Scientist: The target is a YdhG-like domain-containing protein from Alphaproteobacteria: MKRFDDPRVAATFKAYPPEVRARLMALRETIVDVAATTDGVGVLTETLKWGQPSYLTEETGSGTTVRIDRLKGDSGGYAVYFHCQSGLIGQFRELYPETFAYEGERAILFDLGTQAPARELRHCIALALTHHLRKKRKREGVIVSPAS

The starting design is an 87-residue minibinder: GRQRLLRRLAREFVEAVEKRTGRRSLSEDKRDDLFDDALQALQFQADDMPPSASEAEIERMWRRIRRRVLREFLRDGGGRDRDRDRQ

Here is the predicted structure of the unmutated complex.
Amino acid sequence: MKRFDDPRVAATFKAYPPEVRARLMALRETIVDVAATTDGVGVLTETLKWGQPSYLTEETGSGTTVRIDRLKGDSGGYAVYFHCQSGLIGQFRELYPETFAYEGERAILFDLGTQAPARELRHCIALALTHHLRKKRKREGVIVSPAS
Amino acid sequence: GRQRLLRRLAREFVEAVEKRTGRRSLSEDKRDDLFDDALQALQFQADDMPPSASEAEIERMWRRIRRRVLREFLRDGGGRDRDRDRQ
């Protein structure tokens, strides 16, 4: 597991209820691993945005912010949040119409009882982490494929 | 409805931030990132408000939190312009 560089993020994870914390920790490892294995992404900045663990491609500018958090209320569920105007959720619905539960134009929702399909989730994260790079390359006539 | 108001507030906020930076506006990508940060904070806070909350109450709430949104955006390197929209 990647260590925490930001003690505020570490504290946020420690404060989650244990079951959802385990799921969010696994999700964090997936995000970090996707960044490490996808060309052009570089090292992520891990921080809090409005109290939510957030992953930025600050070094390269390759993608949009990916956020994770537990869901409010009694559900025990959690979510990955994507840039609301990126069109990413729309793309995910086309690619994976039956794989995930989506919320509006911003989230993939998970419950604690179901293991997220790893390959499909990694692909969605890679698309988010390369969003600006793929958009920039399109304007310049260079096509960029996410590695995962 | 409420979603339209939140999106309008986020858009106006991005525009106001750009005006303060003059002709050195944020890149398109950074504008989109700031918009997303603002809308996420707005939605998170609005979810705790009654459904009956007026537009004025929501705007007042936004005025209380928007500086923090900008501060967090800038602290995380969000104001740094890696790619300008001029290619």

How does it sit?

Colleague: Every structure and outcome here is a model's prediction, plausible but unmeasured. The binder's second helix runs past target His132, His83, Lys49, Arg67, Arg106 and Lys72, and joins the third helix in surrounding target Trp50.

Scientist: The first round changes binder aspartate 37 to glutamate. The aspartate forms salt bridges with target Lys49 and Arg67. In which direction does this push binding?

Colleague: Downward, in the prediction. Both bridges survive, but binder Asp36 loses its own to target Arg67. The extra methylene may disturb the shared charge network.

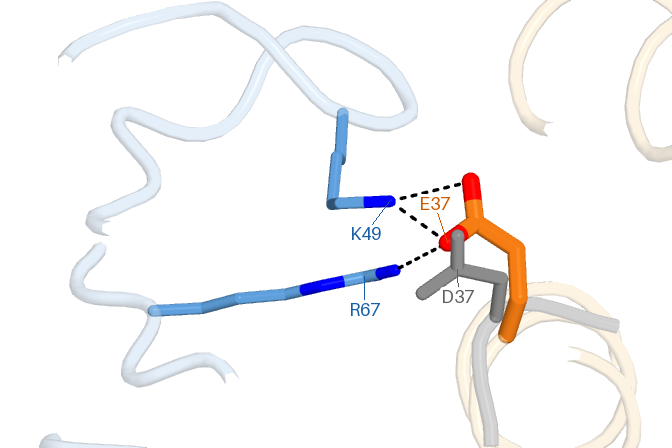
Aspartate 37 to glutamate beside Lys49 and Arg67, with the old side chain gray, the new orange and target residues blue. The close-ups each come from a single predicted structure, whose polar contacts are dashed; the description keeps to bonds found in a majority of the models.

Scientist: Next come aspartate 33 to leucine, phenylalanine 35 to leucine, phenylalanine 44 to alanine and arginine 80 to methionine. Asp33 meets target His83, Phe35 target Cys84 and Gln85, and Phe44 target Trp50 and Lys72; Arg80 has no steady partner. Would you expect these to destabilise the complex?

Colleague: Yes, likely severely. No reliable arrangement emerges. Losing the ring against target Trp50 may contribute, but no mutation is isolated.

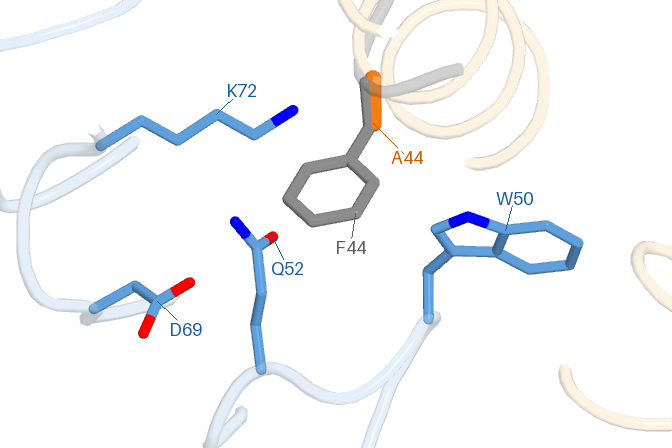
Phenylalanine 44 to alanine, overlaid on the earlier pose, near target Trp50 and Lys72.

Scientist: Binder Arg68 lies against target Trp50. Is arginine 68 to tyrosine likely to harm binding?

Colleague: Yes, likely very harmful. The model cannot place the binder confidently. Perhaps the tryptophan's ring prefers a flexible, positive neighbour to a rigid aromatic.

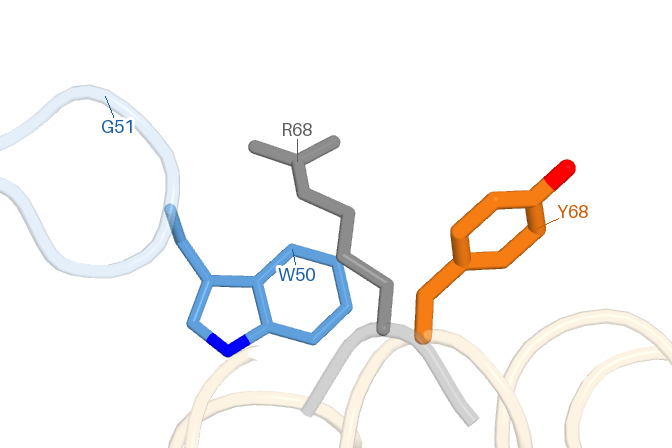
Arginine 68 to tyrosine beside target Trp50 and Gly51.

Scientist: Binder Asp29 rests on target His132. Which way does aspartate 29 to isoleucine push binding?

Colleague: Upward, by prediction, making this the current lead. Ile29 keeps that contact, and binder Asp32 now touches target Gln85, while binder Gln43 hydrogen-bonds to target Arg106. A hydrophobic side chain probably suits the histidine's ring better.

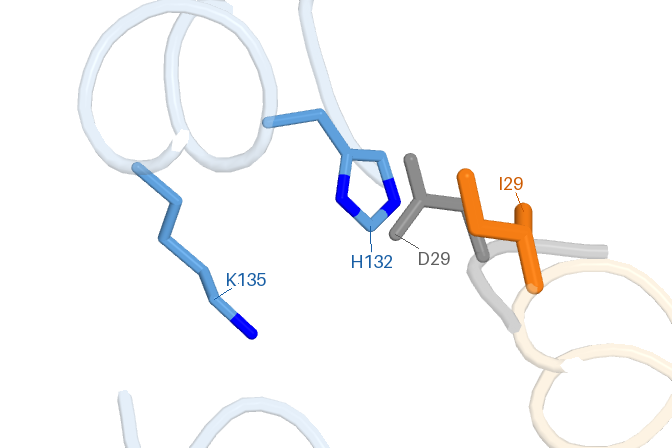
Aspartate 29 to isoleucine near target His132 and Lys135.

Scientist: Now take aspartate 33 to threonine, phenylalanine 35 to asparagine, aspartate 36 to valine and phenylalanine 44 to glutamate. The first three line the target's His83–Gln85 loop, Asp36 also pairs with target Arg67, and Phe44 meets target Trp50 and Lys72. Would these destabilise the complex?

Colleague: Yes, likely by a lot. The binder's placement becomes uncertain, plausibly because a salt bridge and aromatic packing disappear together.

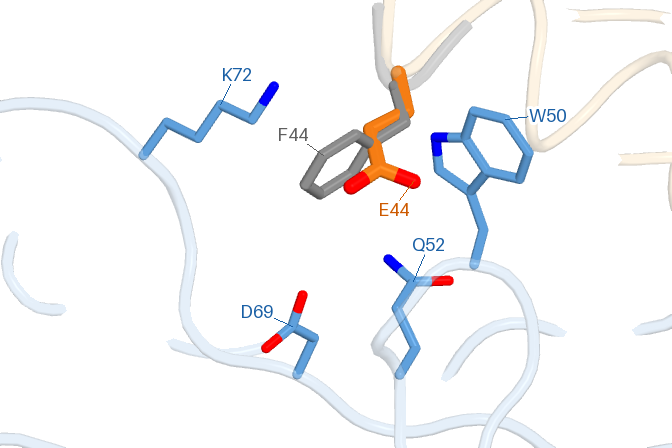
Phenylalanine 44 to glutamate, overlaid on the earlier pose, near target Trp50 and Lys72.

Scientist: Another round combines isoleucine 29 to serine, aspartate 37 to threonine, arginine 75 to glutamine and glycine 77 to lysine. Their target neighbours are, respectively, His132, the Lys49–Arg67 pair, the like-charged Arg8 and, marginally, Glu58. Is this harmful?

Colleague: Yes, likely very harmful, with no dependable pose. Removing binder Asp37's salt bridges is one possible cause.

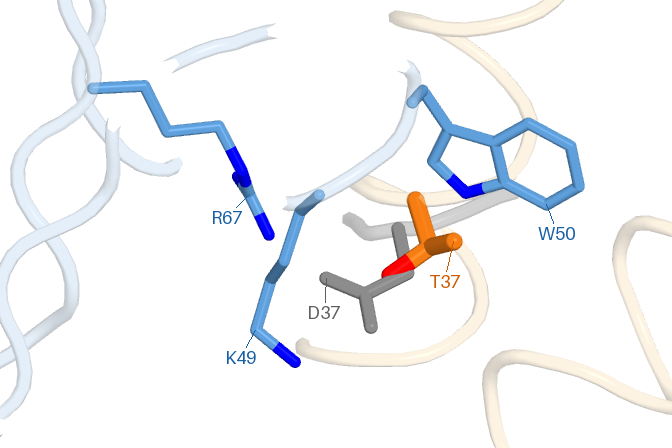
Aspartate 37 to threonine near target Lys49, Trp50 and Arg67.

Scientist: Consider aspartate 36 to glutamine, aspartate 47 to glutamine, aspartate 48 to glutamine and arginine 68 to isoleucine. The acids pair with target Arg67, Arg106 and Lys72 respectively; the arginine covers target Trp50. Where does binding go?

Colleague: Far downward, the model predicts, and it finds no convincing fit. Neutralising three acids facing positive residues may be costly, though position 68 could matter too.

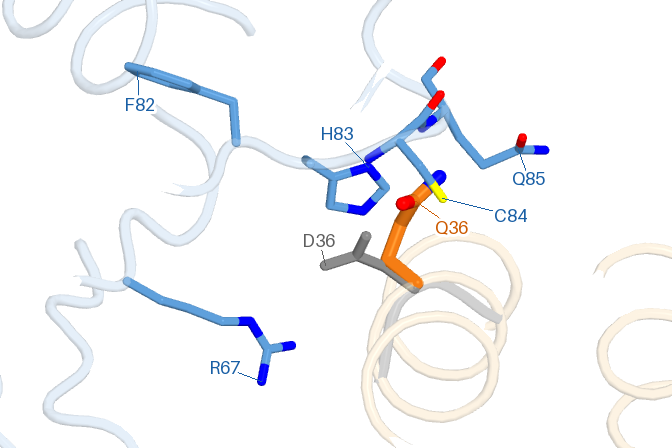
Aspartate 36 to glutamine, overlaid on the earlier pose, near target Arg67, His83 and Cys84.

Scientist: Would you expect isoleucine 29 to serine alone, at the contact with target His132, to destabilise the complex?

Colleague: Yes, it is likely destabilised. Serine only grazes the histidine, and binder Asp32 loses target Gln85. That supports a role for nonpolar bulk here.

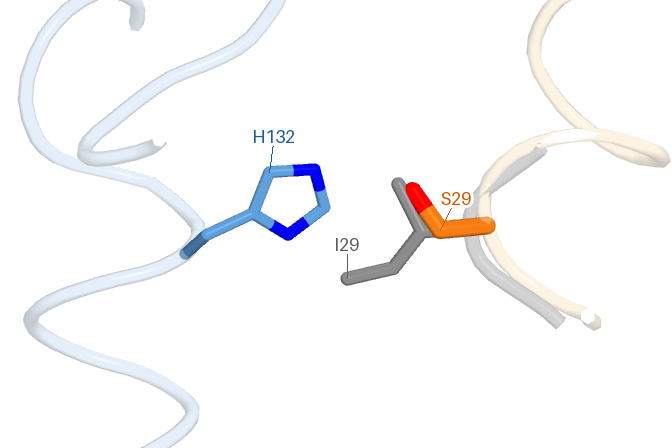
Isoleucine 29 to serine beside target His132.

Scientist: Next are aspartate 33 to glutamate, glutamine 43 to tyrosine, phenylalanine 44 to tyrosine and glutamine 45 to glutamate. The first two hydrogen-bond to target His83 and Arg106 respectively. The others touch target Trp50, with Phe44 also meeting target Lys72. Is this harmful to binding?

Colleague: No, likely beneficial, and all four enter the current lead. Glu33 only brushes target His83, Tyr43 lies against target Arg106, Tyr44 adds target Gln52, and Glu45 hydrogen-bonds to target Trp50. Binder Gln40 also bonds to target Phe82's backbone. Adding polar groups while keeping aromatic packing may help, but no single mutation can be credited.

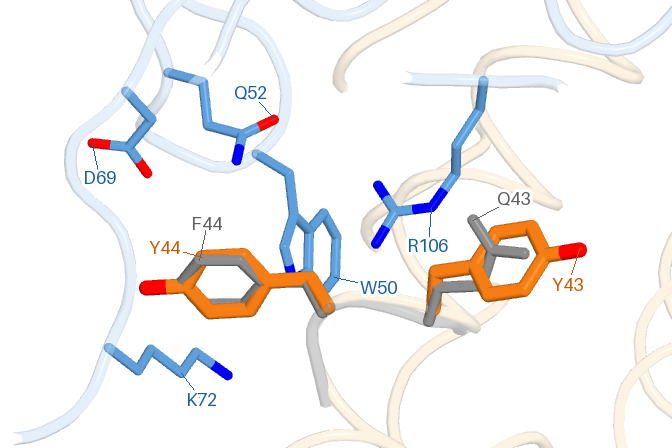
Phenylalanine 44 to tyrosine and glutamine 43 to tyrosine near target Trp50, Gln52, Lys72 and Arg106.

Scientist: Binder Asp36 pairs with target Arg67, touches target His83 and hydrogen-bonds to target Cys84's backbone. In which direction does aspartate 36 to leucine push binding?

Colleague: Sharply downward, by prediction, leaving no trustworthy pose. Leucine can make neither polar interaction, which probably explains it.

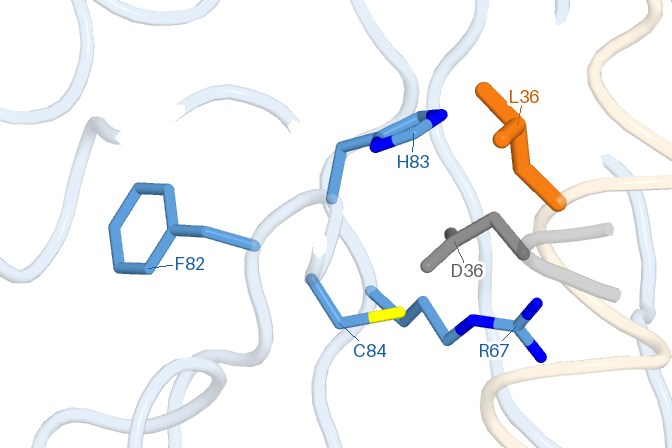
Aspartate 36 to leucine, overlaid on the earlier pose, near target Arg67, His83 and Cys84.

Scientist: Binder Asp37 still bridges target Lys49 and Arg67. Would aspartate 37 to arginine destabilise the complex?

Colleague: Yes, likely greatly. The binder has no clear placement, presumably because a positive charge now faces two others.

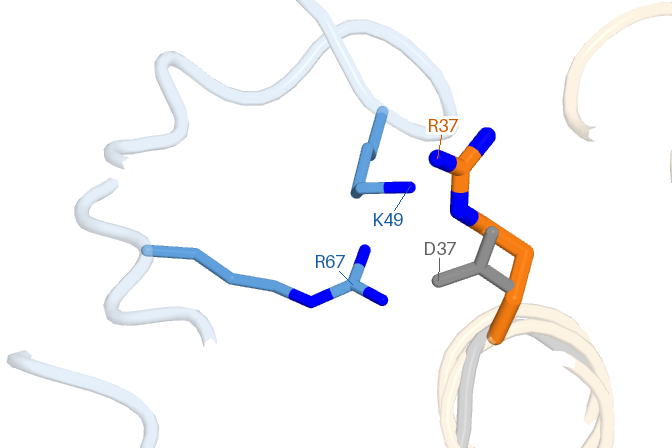
Aspartate 37 to arginine, overlaid on the earlier pose, beside target Lys49 and Arg67.

Scientist: Is aspartate 36 to glycine, removing the side chain that meets target Arg67, His83 and Cys84, likely to be harmful?

Colleague: Yes, likely very harmful. Glycine scarcely reaches target Arg67 and His83, and binder Gln40 trades target Phe82 for Gln52 and Tyr81. Since leucine fares badly too, the carboxylate itself seems important.

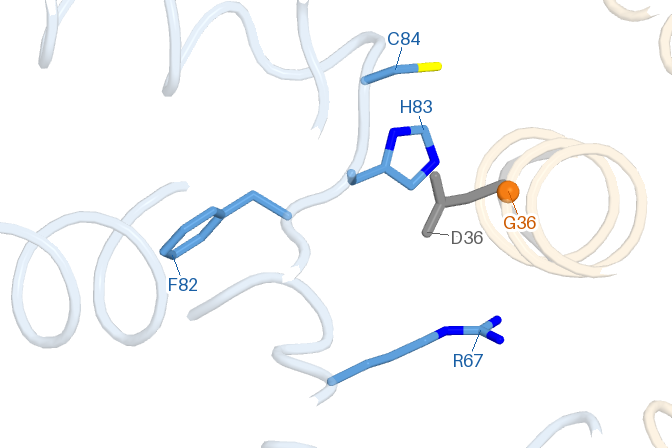
Aspartate 36 to glycine near target Arg67, Phe82, His83 and Cys84.

Scientist: Now come arginine 7 to leucine, alanine 41 to glutamine, glutamate 45 to arginine and aspartate 47 to glutamate. Arg7 skims target Cys84 and Gln85, Ala41 and Glu45 contact target Trp50, and Asp47 grazes target Lys72. Which way does binding move?

Colleague: Steeply downward in the model, with the pose unresolved. Crowding around target Trp50 is a possibility, though the mutations cannot be separated.

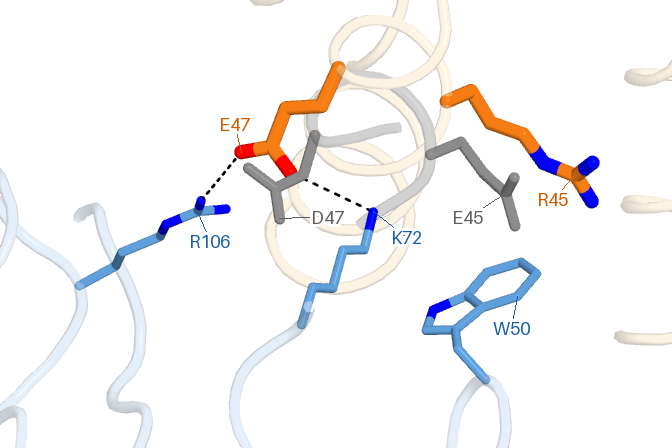
Aspartate 47 to glutamate and glutamate 45 to arginine near target Trp50, Lys72 and Arg106.

Scientist: Binder Asp32 hydrogen-bonds through its backbone to target His83. Would you expect aspartate 32 to methionine to destabilise the complex?

Colleague: No, stability likely stays about the same, so the current lead keeps aspartate. Methionine retains the backbone bond and leans on target His83 and His132, while binder Tyr44 loses target Gln52. These shifts may cancel.

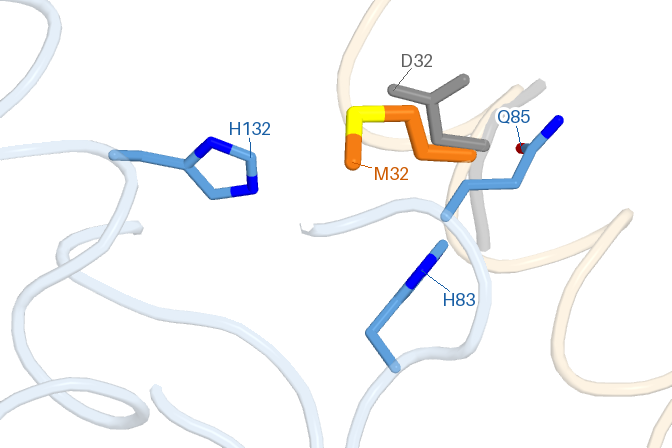
Aspartate 32 to methionine near target His83, Gln85 and His132.

Scientist: Binder Gln40 touches target Arg67 and hydrogen-bonds to target Arg106 and Phe82's backbone. Is glutamine 40 to aspartate harmful?

Colleague: Yes, likely harmful, despite new salt bridges to both arginines. The backbone bond disappears, suggesting that glutamine's reach and hydrogen-donating amide outweigh added charge.

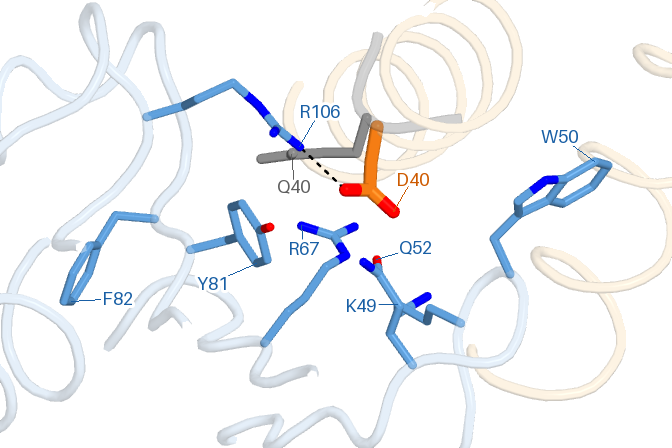
Glutamine 40 to aspartate near target Arg67, Phe82 and Arg106.

Scientist: Binder Phe35 now rests on target Gln85. In which direction does phenylalanine 35 to leucine push binding?

Colleague: Upward, the model predicts, and leucine joins the current lead. It touches target His83 and Gln85. Binder Ile29 gains target Gly61 and binder Asp32 hydrogen-bonds to target His132, although binder Asp36 loses its bond to target Cys84. The smaller side chain may let the helix settle better.

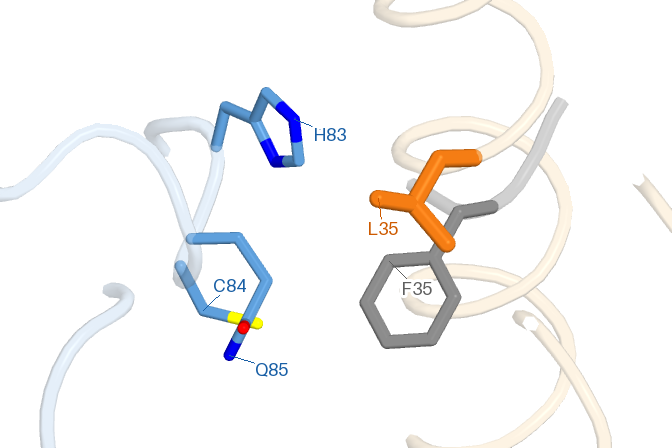
Phenylalanine 35 to leucine beside target His83, Cys84 and Gln85.

Scientist: Binder Asp47 hardly reaches target Lys72. Would aspartate 47 to alanine destabilise the complex?

Colleague: No, stability is likely about unchanged, and aspartate stays. Alanine's contact is equally faint, so this position probably contributes little.

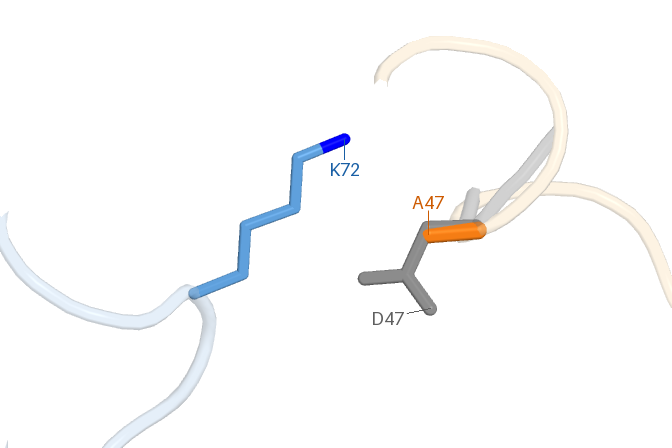
Aspartate 47 to alanine near target Lys72.

Scientist: Take alanine 41 to leucine, glutamate 45 to glutamine, arginine 68 to valine and aspartate 76 to leucine. The first three surround target Trp50, while Asp76 bonds to target Thr47 and Lys49. Is this likely to harm binding?

Colleague: Yes, likely severely, and no credible pose remains. Reshaping the tryptophan's pocket and removing a salt bridge could both contribute.

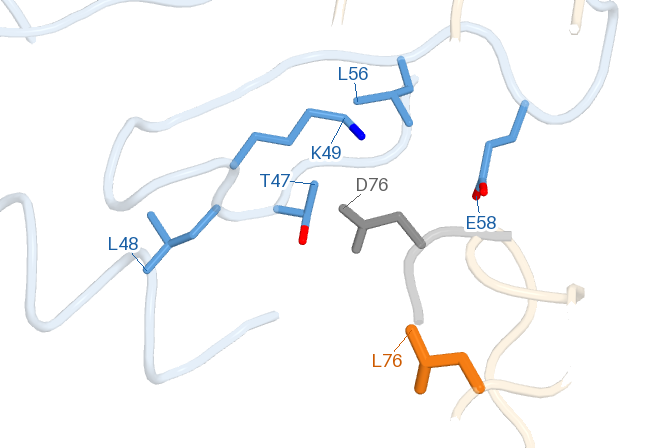
Aspartate 76 to leucine, overlaid on the earlier pose, near target Thr47 and Lys49.

Scientist: Which design is best overall?

Colleague: The current lead, carrying Ile29, Glu33, Leu35, Tyr43, Tyr44 and Glu45: GRQRLLRRLAREFVEAVEKRTGRRSLSEIKRDELLDDALQALYYEADDMPPSASEAEIERMWRRIRRRVLREFLRDGGGRDRDRDRQ

It is predicted to bind far better than the start, with a confidently modelled interface in which binder Glu33 also pairs with target Lys49.

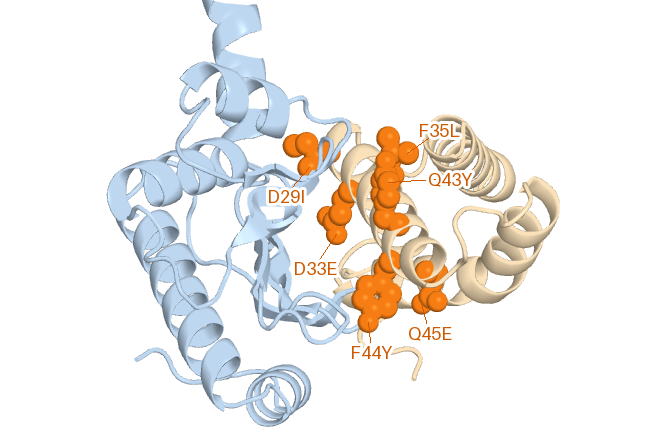
The final complex, with the target pale blue, the binder pale orange and side chains that differ from the start as orange spheres.

Scientist: What does this target want from a binder?

Colleague: The predictions favor aspartates at binder positions 36 and 37, facing the target's Arg67 and Lys49, and glutamine at 40. They favor enclosing target Trp50 with binder Ala41, Tyr44, Glu45 and Arg68, with Tyr43 against target Arg106, though only Arg68 among these is tested alone. Aliphatic side chains suit position 29, against target His132, and 35, against target His83 and Gln85. Positions 32 and 47 look more tolerant. The predictions argue against removing, reversing or lengthening the central acids, shortening Gln40 to gain charge, putting serine at 29, or replacing Arg68 with tyrosine.